# Side-chain replacements in a minibinder against a GIY-YIG protein

The starting design was a 63-residue minibinder that lay against a bacterial GIY-YIG domain-containing protein, using mainly its second helix and second strand.

Target: MLIKHGYVYILANVYNTVLYIGVTSNLIKRIWEHKNSYVEGFTKKYNLHKLVYFETFENIEEAIIREKYLKGKNRNFKQKLIEKTNPHYNDLYNNIL

Starting design: MRIRISGRTARRIAREDLRRFRAEGGKVRDPDDAFTIAQLAERYLARNGLNPRDYEIDLDYDD

Backbone model:
Amino acid sequence: MLIKHGYVYILANVYNTVLYIGVTSNLIKRIWEHKNSYVEGFTKKYNLHKLVYFETFENIEEAIIREKYLKGKNRNFKQKLIEKTNPHYNDLYNNIL
Amino acid sequence: MRIRISGRTARRIAREDLRRFRAEGGKVRDPDDAFTIAQLAERYLARNGLNPRDYEIDLDYDD
């Protein structure tokens, strides 16, 4: 009841060339939505984005502050952050199910 | 060596691809969603004969 989790996360495409950041109160559901946001006419390869990094917070407000901080950082900073815990850019989605 | 595409540029090419996608009868639930923008930008590159492996896109960094 008192715990309302917040998550900041980073997604990457299969080639690790596209990075983007999100925030959510429900990480599993949000990533599922990304993976199942099929748009007619897109090939399946455009829907194969990976969860490469996430952080958990006790509340969504803390996650939003962190998200704003990360969005201000350049690509090299974000790559180092990811590589510290996930050097091979594995899809972490199955790990959080 | 990869060519960097800023977040601003990525959104511009995504809007261009969205316009063509809609002209083909395609529909997008939320054109401002980062996931959708990333998909459209990647599609734009592929449609113009460019390999996405050669282009780094950080939707959350303009410079």

Binder Ile57 and Leu59 formed backbone hydrogen bonds along the target strand around Leu19. Nearby, binder Glu56, Asp58 and Asp60 made salt bridges to target Arg75, Lys78 and Lys71, respectively. The second helix covered target Val18, Tyr20 and Phe42.

Every structure described here, and every gain, loss or absence of change, was computed rather than measured. Each design was made from, and compared with, the best one so far, called the template.

## 1. E56Q

Binder Glu56, in the second strand, lay against target Arg75 and formed a salt bridge with it. Its replacement with glutamine was predicted to diminish binding, and no reliable complex emerged. Glutamine keeps the shape but lacks the charge, on which this particular template may have depended.

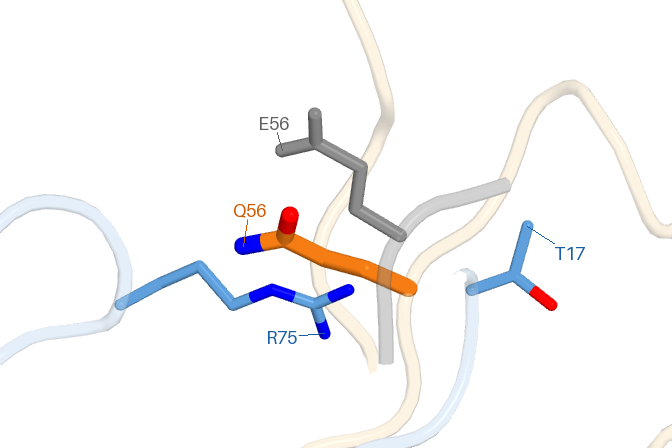
E56Q near target Thr17 and Arg75, with the old side chain gray, the new one orange and target residues blue. Here and below, any dashes link polar atoms that lie close in one sampled model; the text follows the consensus of the predictions, so the two can differ.

## 2. E42L

Binder Glu42, in the second helix, hydrogen-bonded to target Asn13 and His49 and touched Val18. Leucine was predicted to be tolerated, with essentially no change, and the template was retained.

Leu42 kept only the Val18 contact. Binder Phe35 and Ala46 reached target Leu48 and Tyr46, while binder Asp33 lost its salt bridge and Ile57 and Asp60 lost hydrogen bonds to the target backbone. Added nonpolar contact may have offset the polar losses.

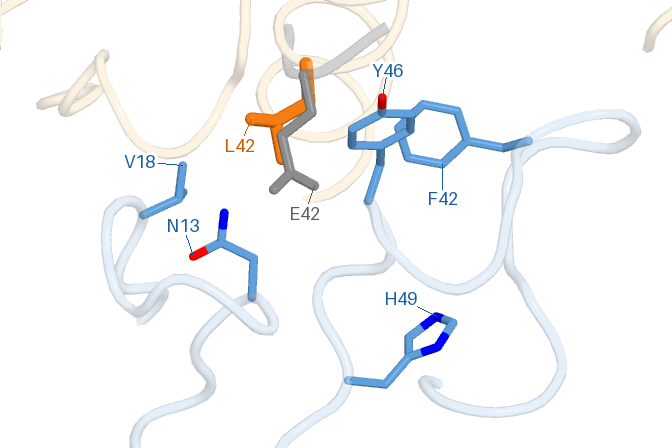
E42L with target Asn13, Val18, Phe42, Tyr46 and His49.

## 3. Y61F

Binder Tyr61, in the loop after the second strand, rested against target Lys73 and Asn74. Removing its hydroxyl was predicted to be damaging and left the binder's placement uncertain. The tyrosine had shown no hydrogen bond, so its contacts did not explain the loss.

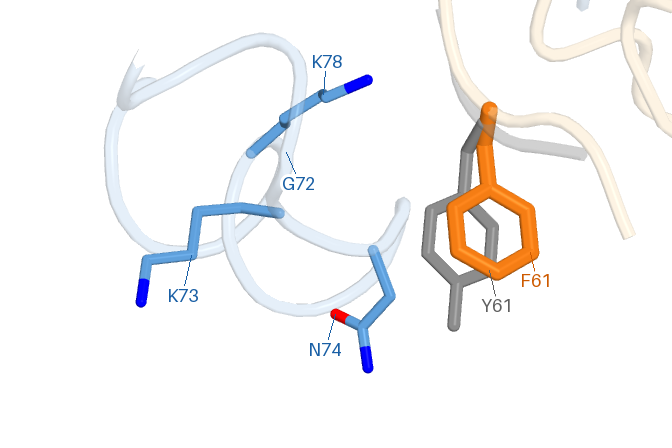
Y61F beside target Lys73, Asn74 and Lys78.

## 4. Y61W

The same tyrosine, next to target Lys73 and Asn74, became tryptophan. This replacement was predicted to diminish binding, with no dependable pose. A larger ring apparently offered no advantage against these polar residues.

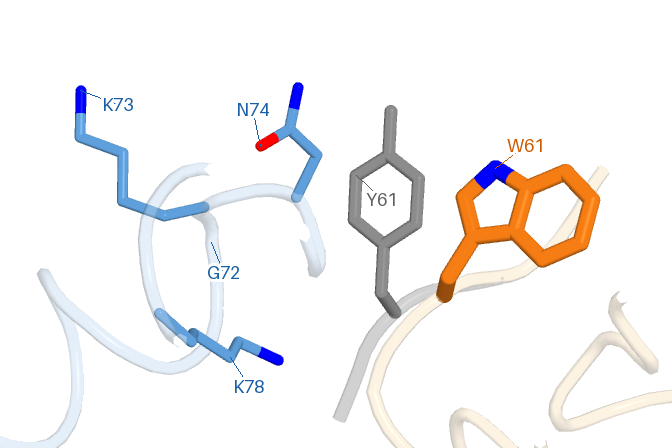
Y61W beside target Gly72, Lys73, Asn74 and Lys78.

## 5. R4P/F21I

Binder Arg4, in the first strand, grazed target Arg75, while Phe21, in the first helix, contacted target Val39 and Glu40. The pair was predicted to be damaging, and the complex became uncertain. Proline could have disrupted the strand, or isoleucine could have fallen short of the target loop.

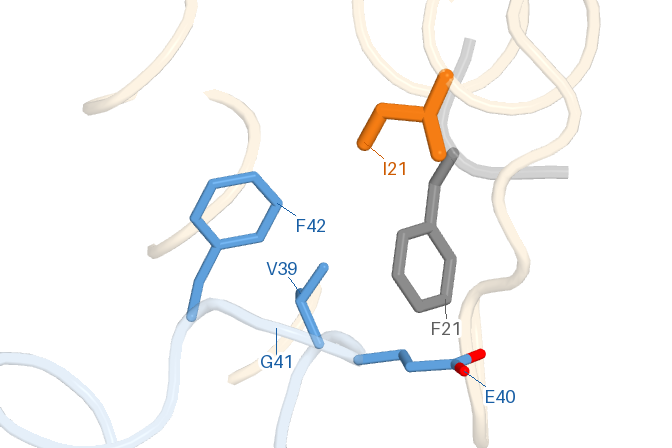
F21I facing target Val39, Glu40 and Phe42.

## 6. F35Y/R53Y

Binder Phe35, in the second helix, sat among target Tyr20, His34 and His49, and loop residue Arg53 touched target Tyr15. Tyrosine at both positions was predicted to diminish binding. No trustworthy pose resulted. The extra hydroxyl may have crowded position 35, but neither replacement was isolated.

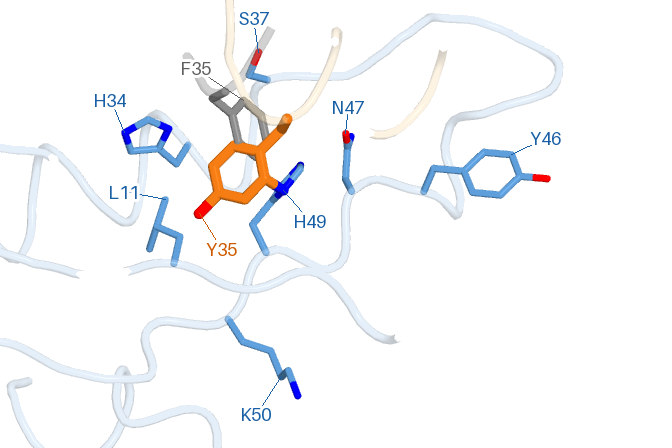
F35Y among target Leu11, His34, Ser37 and His49.

## 7. D33G/R53F

Binder Asp33, in a loop, formed a salt bridge with target Arg30, and Arg53 leaned on target Tyr15. This design was predicted to be damaging, with no settled orientation. Glycine may have loosened the loop, although the loss of Arg53, shared with the preceding design, was also a candidate.

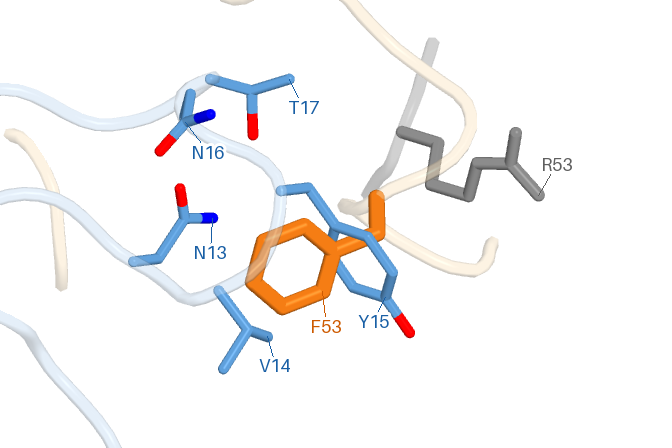
R53F near target Tyr15 and Thr17, with the variant laid onto the template's pose.

## 8. P52K

Binder Pro52, in the loop before the second strand, hydrogen-bonded through its backbone to target Thr17. With lysine there, binding was predicted to diminish, and the pose was unreliable. Lysine can make the same backbone bond, so the proline's rigidity may have been what mattered.

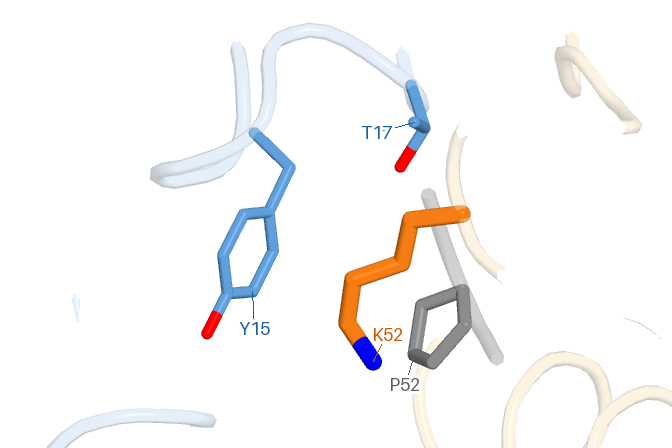
P52K beside target Tyr15 and Thr17.

## 9. F21V/A46L

Binder Phe21 touched target Val39 and Glu40, whereas Ala46, in the second helix, had no consistent partner. Shrinking the first and enlarging the second was predicted to be damaging, and the binder could not be placed with confidence. Either lost reach or added bulk could have been responsible.

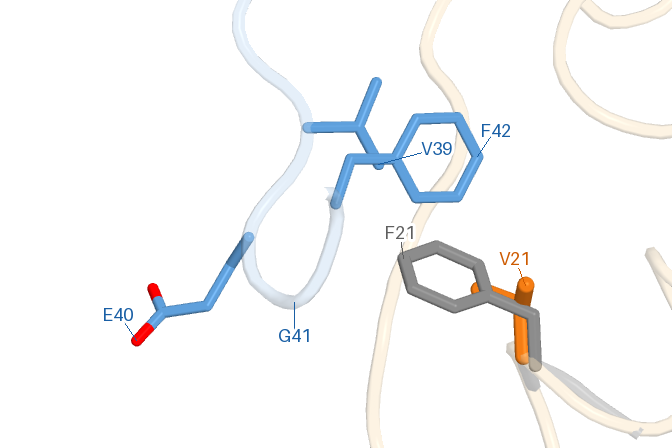
F21V near target Val39, Glu40 and Phe42, overlaid on the template's pose.

## 10. L59Y/Y61L

Binder Leu59 paired with the backbone of target Leu19 and touched Tyr20, while Tyr61 met target Lys73 and Asn74. Together the replacements were predicted to diminish binding, yielding no credible complex. A ring at position 59 might have disturbed the strand pairing, though Leu61 could also have contributed.

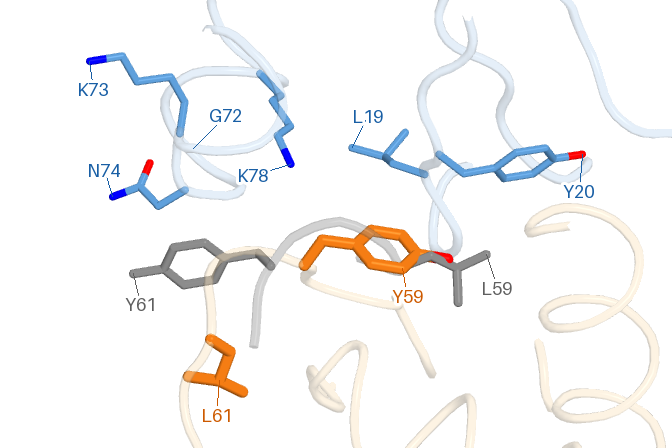
L59Y/Y61L with target Leu19, Tyr20, Lys73 and Asn74, overlaid on the template's pose.

## 11. F21P/A38F

Binder Phe21 contacted target Val39 and Glu40, and Ala38, in the second helix, faced target Tyr20. The combination was predicted to be damaging and gave no dependable arrangement. Proline tends to break helices, and phenylalanine needs far more room than alanine, so either was a plausible cause.

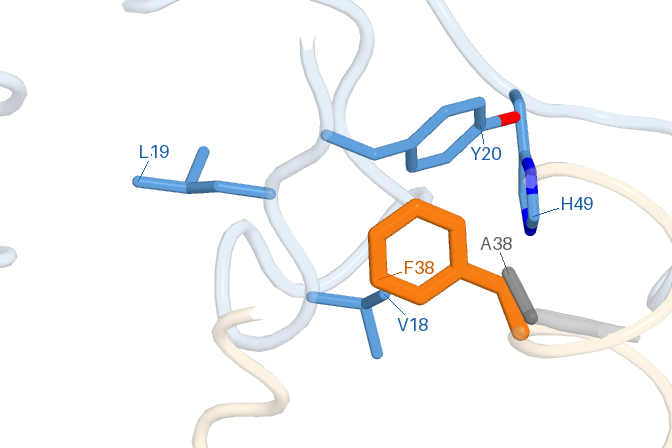
A38F near target Val18, Tyr20 and His49, overlaid on the template's pose.

## 12. A38M

Binder Ala38, against target Tyr20, was replaced alone. Methionine was predicted to diminish binding, leaving the pose in doubt. Since methionine is flexible and suits helices, the likeliest reason was lack of space, which would also fit the phenylalanine result.

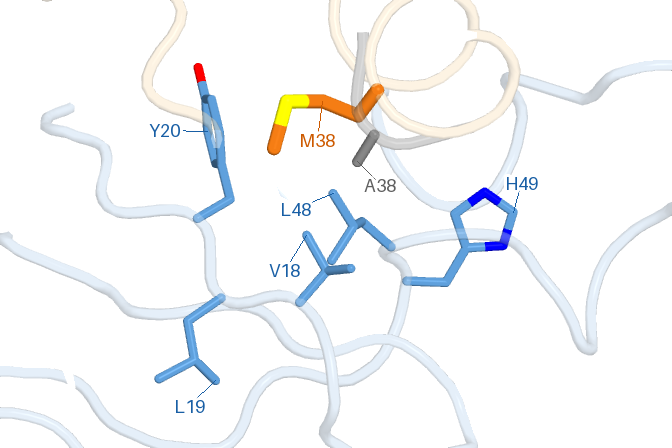
A38M near target Val18, Tyr20, Leu48 and His49.

## 13. Q39N/L40F

In the binder's second helix, Gln39 touched target Phe42 and hydrogen-bonded to Asn47, while Leu40 brushed Phe42. These replacements were predicted to be damaging, and no reliable pose was found. The shorter amide may have missed its partner, or the new ring may have crowded target Phe42.

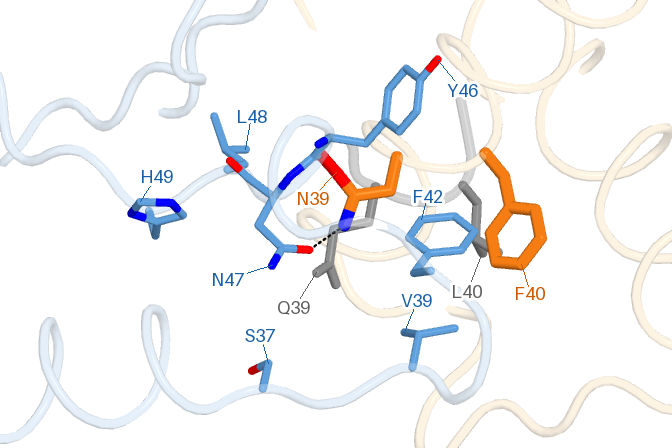
Q39N/L40F with target Val39, Phe42, Tyr46 and Asn47.

## 14. E42L/Y61I

Binder Glu42 hydrogen-bonded to target Asn13 and His49 and touched Val18, while Tyr61 lay against target Lys73 and Asn74. The pair was predicted to boost binding, and this design became the template.

Leu42 retained the Val18 contact, and Ile61 only skimmed Lys73 and Asn74. Binder Phe35 traded target His49 for Leu48, Gln39 bonded to the Leu48 backbone, and Ala46 met target Tyr46. Binder Asp33 lost its salt bridge, and Ile57 its backbone bond to target Leu19.

Because E42L alone had been neutral, Y61I appeared to make the difference, at least alongside Leu42. Its slight contacts did not explain why, though its branched, compact side chain may have helped the binder settle.

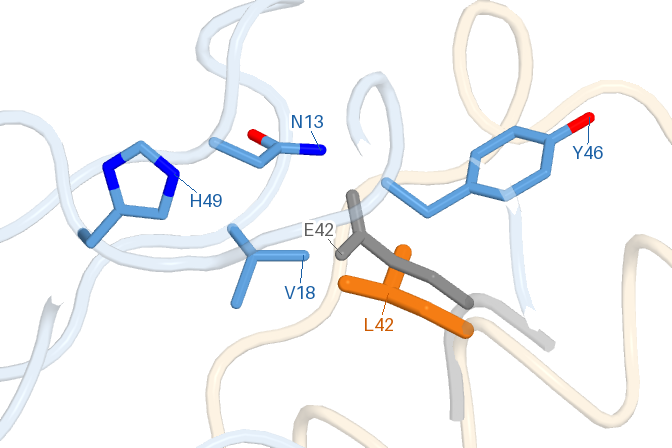
E42L with target Asn13, Val18, Tyr46 and His49.

## 15. E56Q

Binder Glu56 still formed its salt bridge with target Arg75 in the new template. Here glutamine was predicted to be advantageous, and it was carried forward.

Gln56 stayed against Arg75 and hydrogen-bonded to it. The same replacement had been damaging in the starting design, so its effect depended on the surrounding sequence. Perhaps the reseated binder no longer needed the charge, although the contacts did not show why an amide was better.

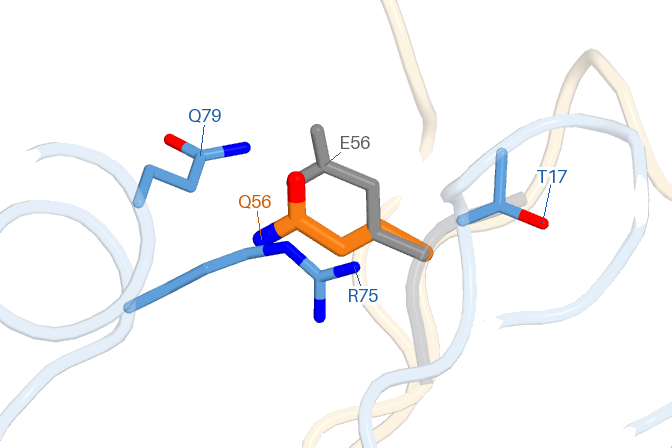
E56Q with target Thr17, Arg75 and Gln79.

## 16. F35N/Y55T

Binder Phe35 now touched target Leu11, Tyr20, His34 and Leu48, and loop residue Tyr55 hydrogen-bonded through its backbone to target Thr17. The two replacements were predicted to boost binding greatly, and both were kept.

The pose shifted. Asn35 lay against target His34 and Ser37, hydrogen-bonding to His34 and the Leu48 backbone, while Thr55 only grazed Thr17. Binder Asp33 bonded to target Ser37, and Gln39 switched from the Leu48 backbone to that of Ser37. Binder Arg2 moved from target Thr17 to Arg75, and Ala34 left target Tyr20.

A small amide probably suited these polar partners better than a ring, but neither replacement was tested alone, so the credit belonged to the pair.

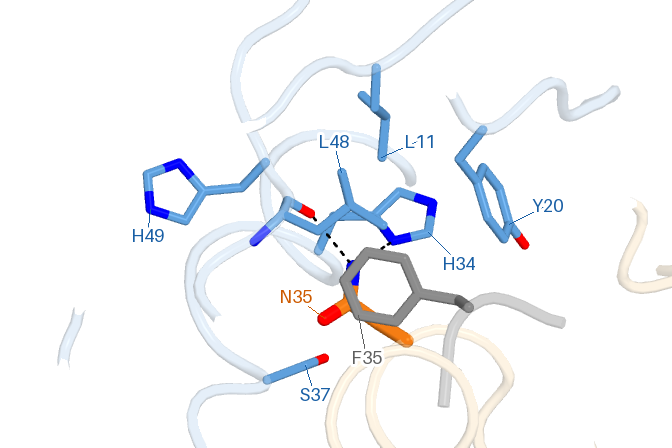
F35N among target Leu11, Tyr20, His34, Ser37, Leu48 and His49.

## What the predictions favor

The best design carried F35N/E42L/Y55T/E56Q/Y61I. It was predicted to bind far better than the starting design, and its interface was modelled with confidence.

Final design: MRIRISGRTARRIAREDLRRFRAEGGKVRDPDDANTIAQLALRYLARNGLNPRDTQIDLDIDD

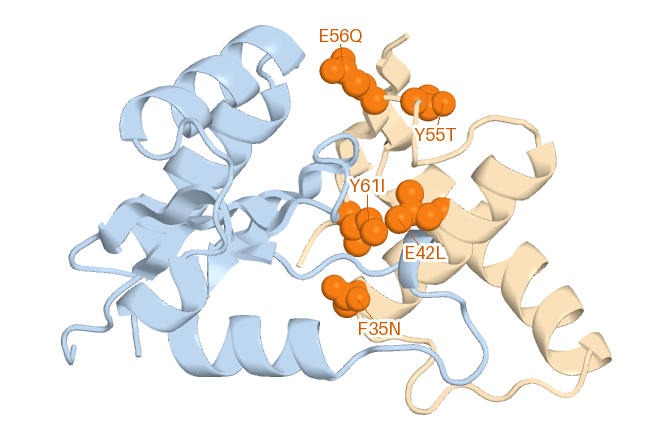
The final complex, with the target pale blue, the binder pale orange and side chains that differ from the start as orange spheres.

The predictions favor a binder strand that pairs with target Thr17 and Leu19 through positions 57 and 59, with aliphatic side chains at 42, 57 and 59 covering target Val18. Binder Phe21, Gln39, Leu40 and Arg43 gather around target Phe42, and Gln39, Arg43, Ala46 and Pro52 meet target Tyr46.

Near target His34 and Ser37, the favored binder residues are polar: Asp33, Gln39 and Asn35, the last introduced together with Thr55. Binder Asp58 supplies the negative charge for target Arg75 and Lys78. Glutamine at 56 was favored only once Leu42 and Ile61 were present, and Ile61 ultimately rests against target Tyr20.

Judged in the starting template, the changes to avoid are bulk at binder position 38, lysine for Pro52, and phenylalanine or tryptophan at 61. Replacing Phe21 or Arg53 was also disfavored, though only ever in combination with another replacement.